Fitting a two-helix minibinder to an MqsR family toxin

A surface that mixes oily side chains, charges and exposed backbone poses a chemical problem: a binder must cover the greasy parts without stranding polar groups away from water. Our target, a type II toxin-antitoxin system MqsR family toxin from Clostridiaceae, offers such a surface across its helices and loops. Every structure and binding outcome here is computed rather than measured.

Target sequence: MITGSWIEDPESVEAFLVEMKNRIQDSYENVKIIKRMRSEDKTFNFQVQYGLTHEIICKELLKLDISNYCYTDNDYDSKRGGVVWIFGQTLIYPGIYSYPEVYIKLKLNSKVICLSFHEKEYPLEYPYN

Starting binder, 63 residues: MEEVVELMIKLFSEFQIELLEKVLKMGGKEKEKGLKAREIMRKNFVKLVHEVIEELKEEEAKQ

The two are predicted to dock like this:
Amino acid sequence: MITGSWIEDPESVEAFLVEMKNRIQDSYENVKIIKRMRSEDKTFNFQVQYGLTHEIICKELLKLDISNYCYTDNDYDSKRGGVVWIFGQTLIYPGIYSYPEVYIKLKLNSKVICLSFHEKEYPLEYPYN
Amino acid sequence: MEEVVELMIKLFSEFQIELLEKVLKMGGKEKEKGLKAREIMRKNFVKLVHEVIEELKEEEAKQ
Repeated sequence: MITGSWIEDPESVEAFLVEMKNRIQDSYENVKIIKRMRSEDKTFNFQVQYGLTHEIICKELLKLDISNYCYTDNDYDSKRGGVVWIFGQTLIYPGIYSYPEVYIKLKLNSKVICLSFHEKEYPLEYPYN
Repeated sequence: MEEVVELMIKLFSEFQIELLEKVLKMGGKEKEKGLKAREIMRKNFVKLVHEVIEELKEEEAKQ
């Protein structure tokens, strides 16, 4: 039994990405970005700081590929469990000059649930880069 | 409230882009000051947005 995070095989990561992108390409309304408008919400603060609208975040998610994959983990914050998928991406967007590396945590159900979209706090490792 | 905040984020993004375009046409130390000013504005905009949110919540509580 694997405890903590693990690395999924490339086929599984590609399948996740295909399913995620299909939902996003169908409609940006299929993406739910989890955030509270509170001073400690890293995703909300990151969105505000860098002017990241819902549309912009959806477009950034569509840029993800297997080279951005970091690891898979259990969803410890969900009563129903499930898995979360962690990606990293250097944000290259007009008006952003610092090129921050973004920590992205995703979950798939009927929608794409974006649990985190904020600057990394620890080095990210990319097993398939 | 969420709609107003989303509009503030969008307009700030557009402002930041236009400011960058103009700053990049400056020379030497003025260009460096402009790039730094943009970063200072981003940090302070986060503070401003939270101040706005708190004041709007206070107004709702009075009703």

Each mutant is made from the best design so far and compared with it. Residues belong to the binder unless marked as the target's.

1. Problem: Claim: changing Lys10 to Gln and Val46 to His makes a better binder. Agree or disagree? Solution: Disagree; it is predicted to bind far worse. Lys10 originally rests on target Thr53, and Val46 against target Asn45, Val48 and Gln49. The mutant has no reliable pose. A bulky, polar ring may not fit valine's place, but either change could be responsible.

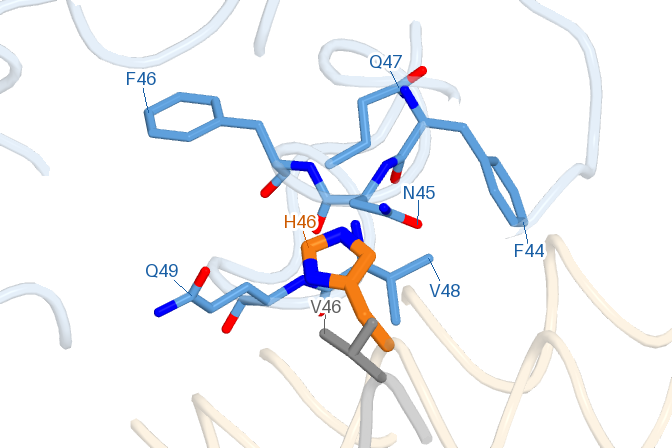
Val46 to His, overlaid on the earlier pose near target Asn45, Val48 and Gln49, with the old side chain gray, the new one orange and target residues blue. Each close-up shows one of several predicted models, with close polar atoms joined by dashes; only those that persist from model to model count as bonds in the text.

2. Problem: Gain, loss or no change from Ser13 to Phe with His50 to Ile? Solution: A large predicted loss, with no dependable placement on the target. Ser13 hydrogen-bonds to the backbone of target Gly51, while His50 bonds to target Asn45 and lies against its Arg38, Ser39 and Phe44. Neither new side chain can hydrogen-bond, which may explain the result.

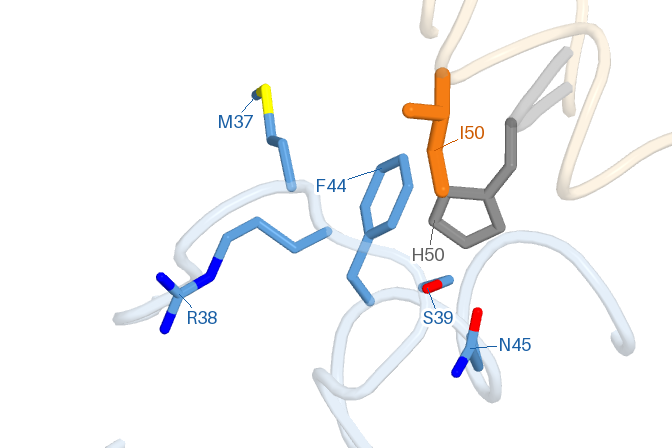
His50 to Ile, with target Arg38, Ser39, Phe44 and Asn45.

3. Problem: Do Glu2 to Val, Leu35 to Trp, Arg38 to Phe and Val49 to Leu together improve affinity? Solution: No, predicted affinity is far poorer. In order, the original residues touch target Met37, Tyr97, the Gly95 backbone, and Phe44 with Val48. With changes so scattered and no trustworthy pose, we cannot single out a cause.

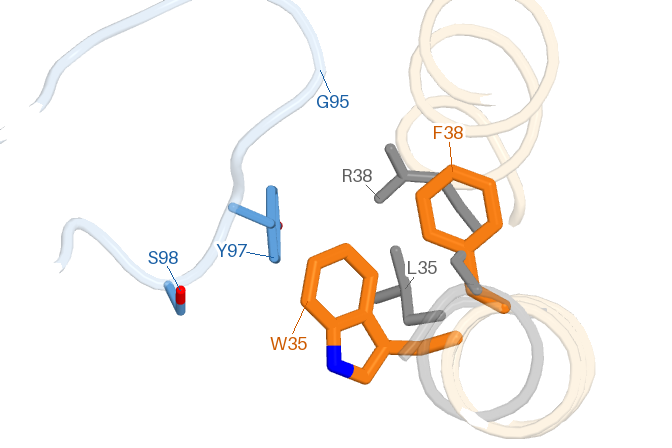
Leu35 to Trp and Arg38 to Phe, overlaid on the earlier pose near target Gly95, Tyr97 and Ser98.

4. Problem: Claim: the mutant with Glu2 to Pro and Lys43 to Leu binds better. Agree or disagree? Solution: Disagree; modelled binding is far worse, and the pose is uncertain. Glu2 leans on target Met37, and Lys43 only grazes target Gln49. These modest contacts do not explain so large a drop.

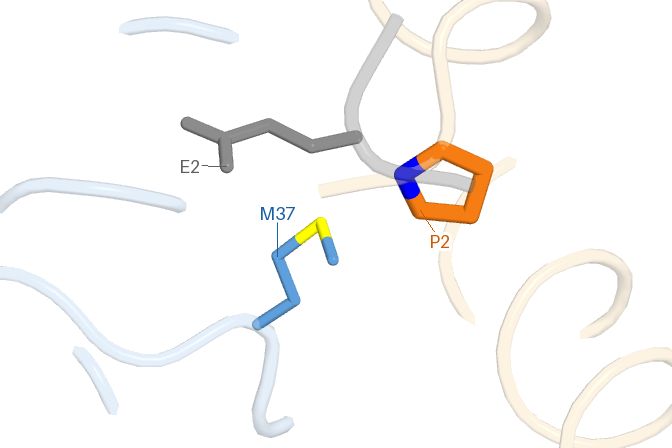
Glu2 to Pro, overlaid on the earlier pose beside target Met37.

5. Problem: Gain, loss or no change from Glu2 to Met with Val49 to Pro? Solution: A large computed loss, again without a settled pose. Glu2 meets target Met37, and Val49 sits within the second helix, facing target Phe44 and Val48. Proline lacks the backbone NH that a helix needs, making it the likelier culprit.

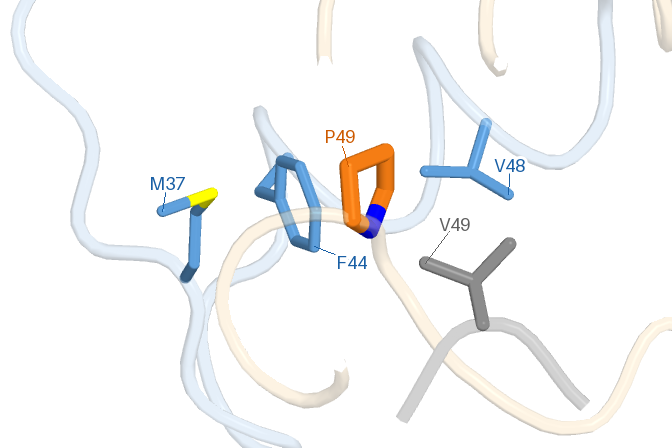
Val49 to Pro, overlaid on the earlier pose near target Met37, Phe44 and Val48.

6. Problem: Does Ser13 to His with Arg38 to Phe give better affinity? Solution: Yes, predicted affinity improves, and both changes carry forward. His13 keeps serine's hydrogen bond to the target Gly51 backbone and also reaches target Ile56 and Tyr93. Phe38 gives up arginine's bond to target Gly95 and only brushes that loop. A ring that both bonds and packs looks like the useful part, though it is not tested alone.

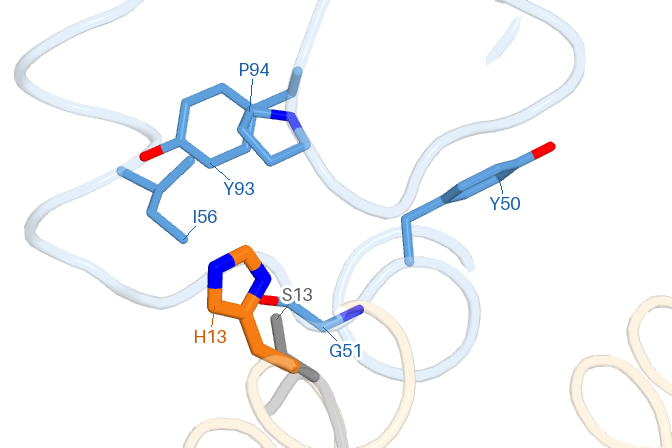
Ser13 to His, with target Gly51, Ile56 and Tyr93.

7. Problem: Claim: Arg42 to Ser makes a better binder. Agree or disagree? Solution: Disagree; it is expected to bind worse. Arg42, in the second helix, lies along target Gln49 and Tyr50 and hydrogen-bonds to the target Gly95 backbone. Serine scarcely reaches Gln49, so it is probably too short. Elsewhere, Glu6 loses its salt bridge to target Lys35.

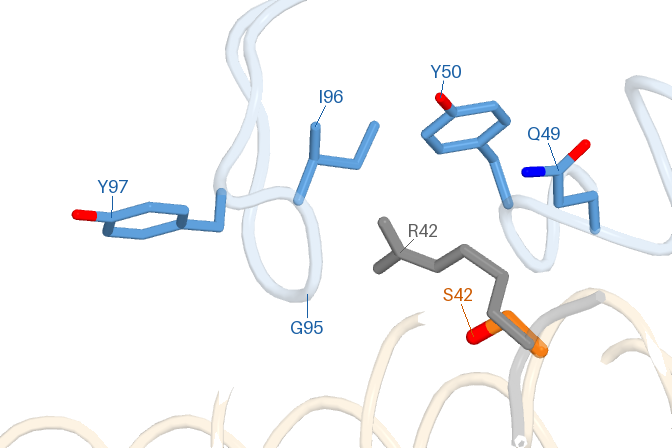
Arg42 to Ser, with target Gln49, Tyr50 and Gly95.

8. Problem: Gain, loss or no change from Arg42 to Gln? Solution: A predicted gain, so Gln42 stays. Like serine, glutamine drops the bond to target Gly95, but it still covers target Gln49 and Tyr50. Gln16 gains packing and a backbone hydrogen bond with that Tyr50, while His13 loses its bond to target Gly51. A medium-length side chain may preserve packing while letting its neighbors settle.

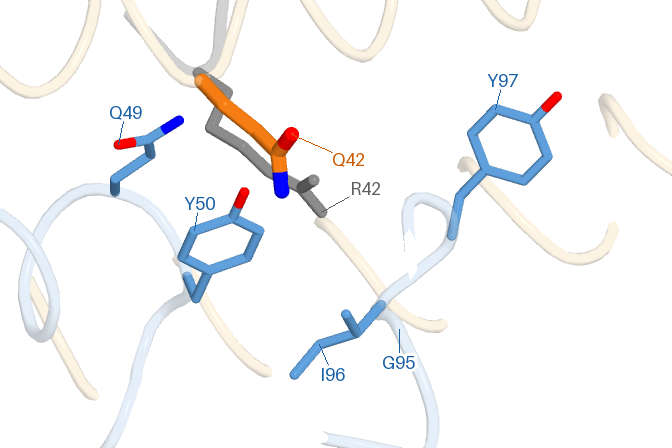
Arg42 to Gln, with target Gln49, Tyr50 and Gly95.

9. Problem: Does Lys10 to Gly improve affinity? Solution: No, modelled affinity is about equal, and Lys10 stays for now. Glycine gives up most of lysine's contact with target Thr53, and Gln42 slips off target Tyr50. Glu6 trades its salt bridge with target Lys35 for a hydrogen bond to the target His54 backbone. The lysine side chain appears dispensable.

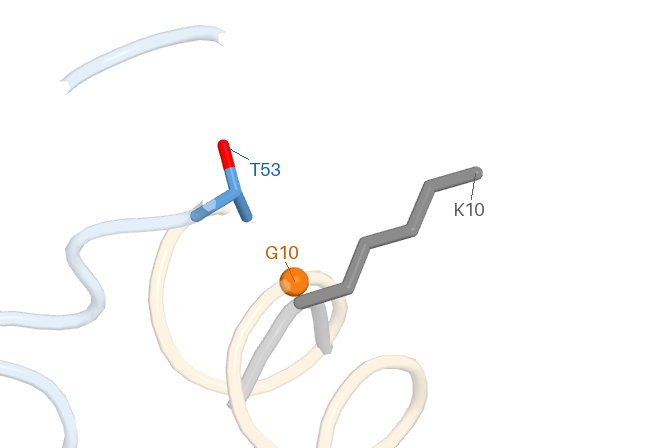
Lys10 to Gly, beside target Thr53.

10. Problem: Claim: Glu6 to Thr with Phe45 to His makes a better binder. Agree or disagree? Solution: Disagree; predicted binding is far worse, with no reliable pose. Threonine cannot reproduce Glu6's salt bridge to target Lys35, and histidine puts a polar ring where Phe45 covers target Val48. The previous mutant tolerates losing that bridge, so suspicion leans toward position 45.

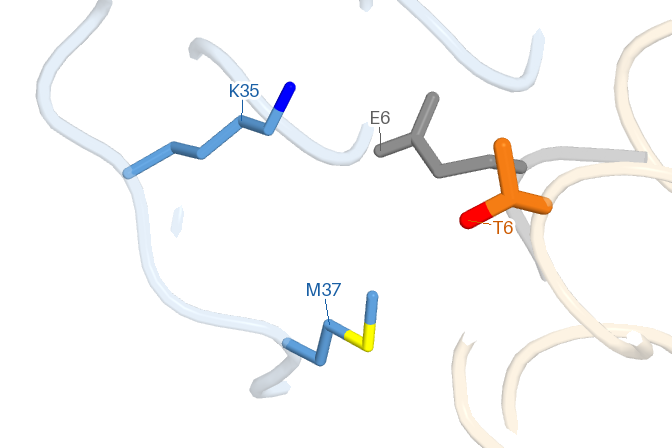
Glu6 to Thr, overlaid on the earlier pose near target Lys35 and Met37.

11. Problem: Gain, loss or no change from His13 to Tyr with Leu35 to Trp? Solution: A large predicted loss. Tyr13 retains histidine's contacts with target Gly51 and Tyr93 but misses target Ile56, while Trp35 rests on target Tyr97 as leucine does. Gln16 and Leu20 stop packing against target Tyr50 and Ile96, respectively. Either larger ring might be nudging the first helix out of place.

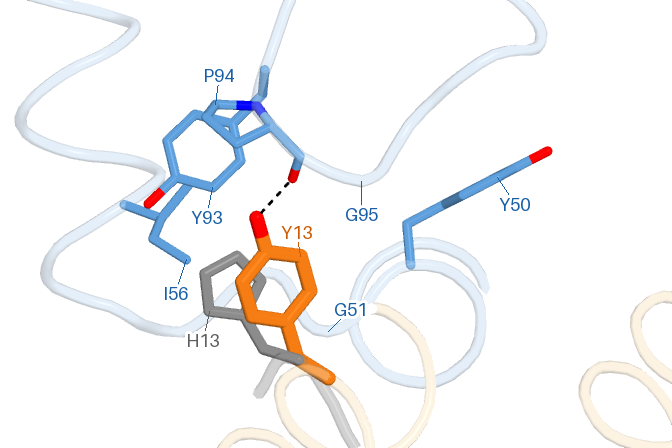
His13 to Tyr, with target Gly51, Ile56 and Tyr93.

12. Problem: Does Ile9 to Phe give better affinity? Solution: No, computed affinity is far poorer. Ile9 projects from the first helix onto target Val48, Gly51 and Leu52, whereas the mutant finds no convincing pose. Both side chains are oily, so shape is the likely issue: a rigid ring may be too big here.

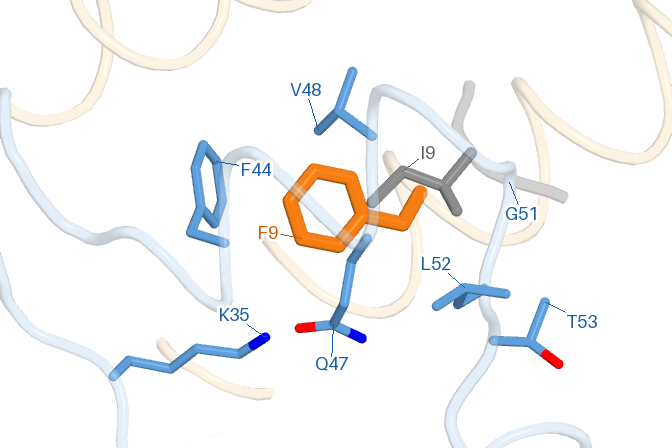
Ile9 to Phe, with target Val48, Gly51 and Leu52.

13. Problem: Claim: combining Glu2 to Phe, Glu39 to Lys, Val46 to Pro and Lys57 to Gln improves binding. Agree or disagree? Solution: Disagree; it is predicted to bind far worse. Pro46 keeps valine's contacts and Lys39 settles onto target Tyr97, but positions 2 and 57 leave target Met37, and Val5 leaves both that residue and target Phe44. Proline may distort the helix, although the other changes share suspicion.

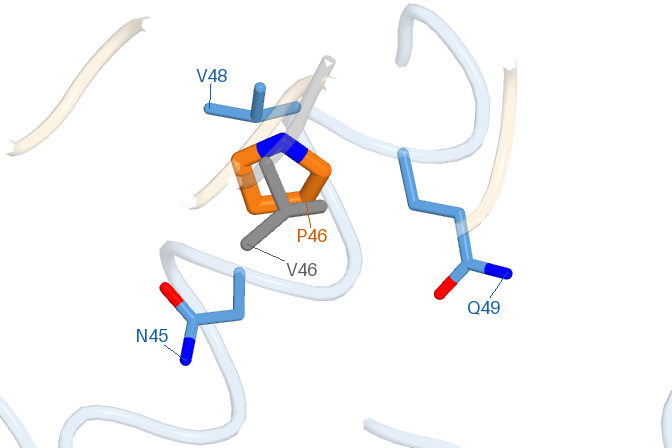
Val46 to Pro, with target Asn45, Val48 and Gln49.

14. Problem: Gain, loss or no change from Lys10 to Gly, Glu39 to Gln, Asn44 to Gly and Lys57 to Glu? Solution: A predicted gain, and all four carry forward. Lys57 only skims target Met37, but Glu57 forms a salt bridge with target Arg38. Gly10 and Gln39 touch the target lightly, and position 44 has no lasting contact before or after. His13 regains its bond to target Gly51, and Glu6 again switches to target His54. Since Gly10 alone changes little, the new charge pair is a plausible but unproven cause.

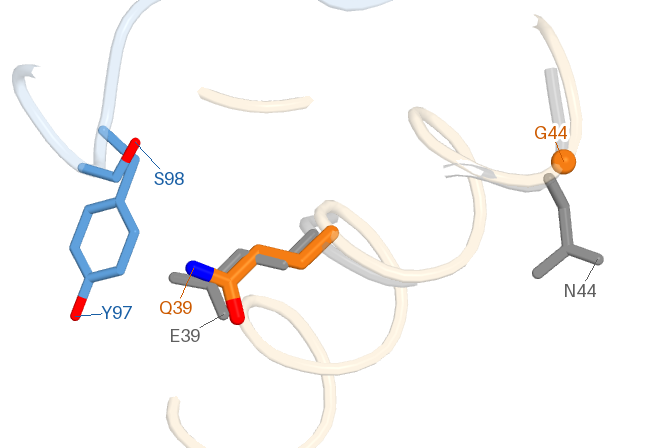
Glu39 to Gln and Asn44 to Gly, with target Tyr97 and Ser98.

15. Problem: Does Phe45 to Tyr improve affinity? Solution: No, predicted affinity is far poorer, and the pose becomes uncertain. Phe45 lies against target Val48, and tyrosine adds only a hydroxyl. Together with the earlier histidine mutant, this suggests that the spot tolerates polar groups badly.

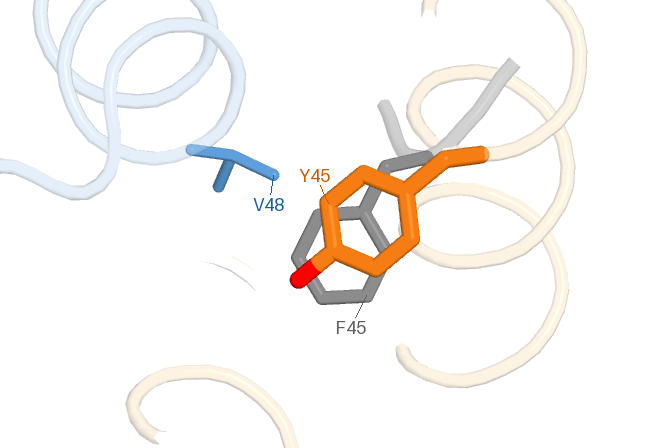
Phe45 to Tyr, overlaid on the earlier pose beside target Val48.

16. Problem: Claim: Leu20 to Val makes a better binder. Agree or disagree? Solution: Disagree; modelled binding is worse. From the first helix, Leu20 spans target Gly95, Ile96 and Tyr97, while valine reaches only Gly95. Leu35, Phe38 and Gln39 make new contacts with target Tyr97, but these apparently cannot replace leucine's reach.

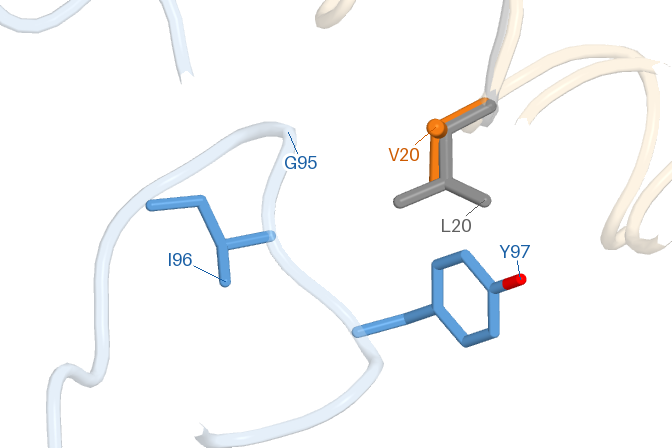
Leu20 to Val, with target Gly95, Ile96 and Tyr97.

17. Problem: Gain, loss or no change from Lys33 to Arg? Solution: Essentially no predicted change, so Lys33 stays. Neither side chain makes lasting contact with the target from this spot on the second helix, and both carry the same charge.

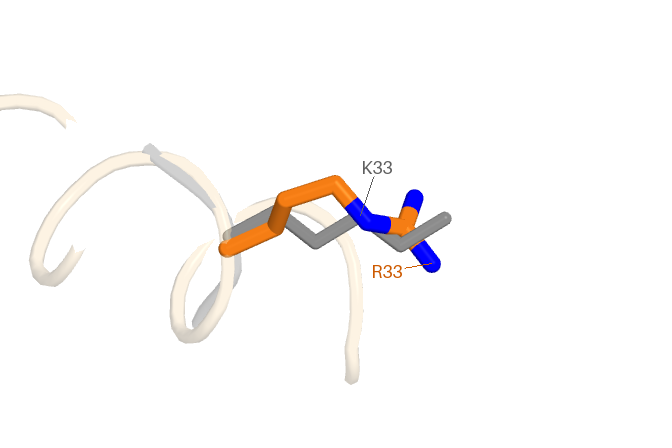
Lys33 to Arg, with no target residue close enough to draw.

18. Problem: Does Val5 to Lys give better affinity? Solution: No, expected affinity is far poorer. Val5 nestles against target Met37 and Phe44. Lysine keeps only Phe44, and Glu2 also comes away from Met37. Despite added contacts from Ile9 and Gln42, a charge seems ill suited to this greasy patch.

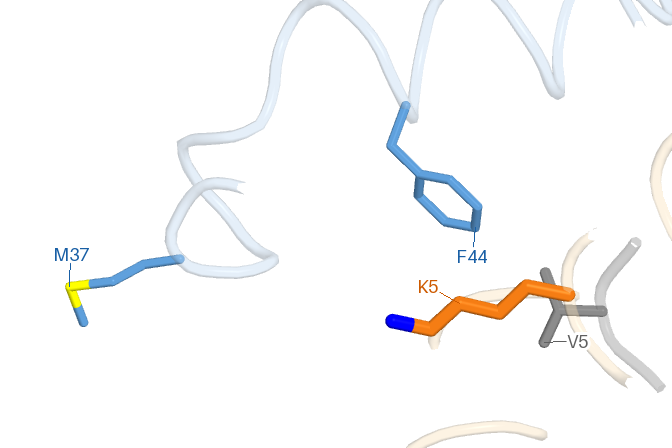
Val5 to Lys, with target Met37 and Phe44.

The best design overall is mutant 14, with a confidently modelled interface and far better predicted binding than the start. It carries Lys10 to Gly, Ser13 to His, Arg38 to Phe, Glu39 to Gln, Arg42 to Gln, Asn44 to Gly and Lys57 to Glu.

Final sequence: MEEVVELMIGLFHEFQIELLEKVLKMGGKEKEKGLKAFQIMQKGFVKLVHEVIEELEEEEAKQ

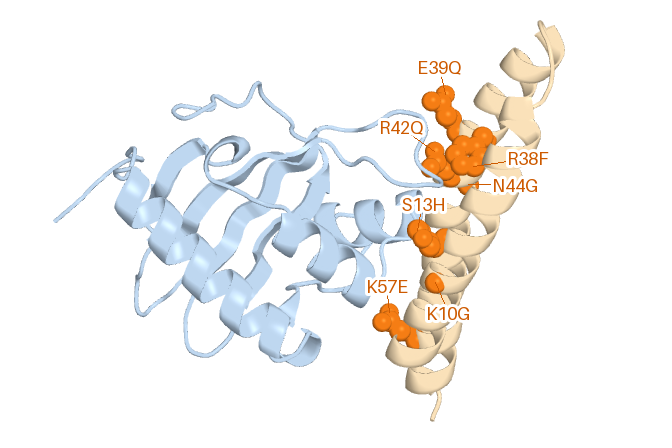
The whole final complex, with the target pale blue, the binder pale orange and side chains that differ from the start as orange spheres.

What does this target want? The predictions favor a closely fitted nonpolar core: Val5, Ile9, Phe45, Val46, Val49 and Ile53 over the target's Met37, Phe44, Val48 and Gly51. At the target's Gly95 to Tyr97 loop, they favor leucine's reach at position 20, with Leu35 alongside.

Around that core, the favored design uses polar side chains. His13 bonds to the target Gly51 backbone while packing against its Ile56 and Tyr93. Gln16 and Gln42 bond to the target backbone at Tyr50 and Gln49, His50 to target Asn45, and Glu57 pairs with target Arg38. Positions 10 and 33 appear forgiving.

The predictions argue against a charge at position 5, a large ring at 9, a polar ring at 45, and side chains as short as valine at 20 or serine at 42. Proline within the second helix and larger rings at 13 or 35 also look unfavorable, though these appear only alongside other changes.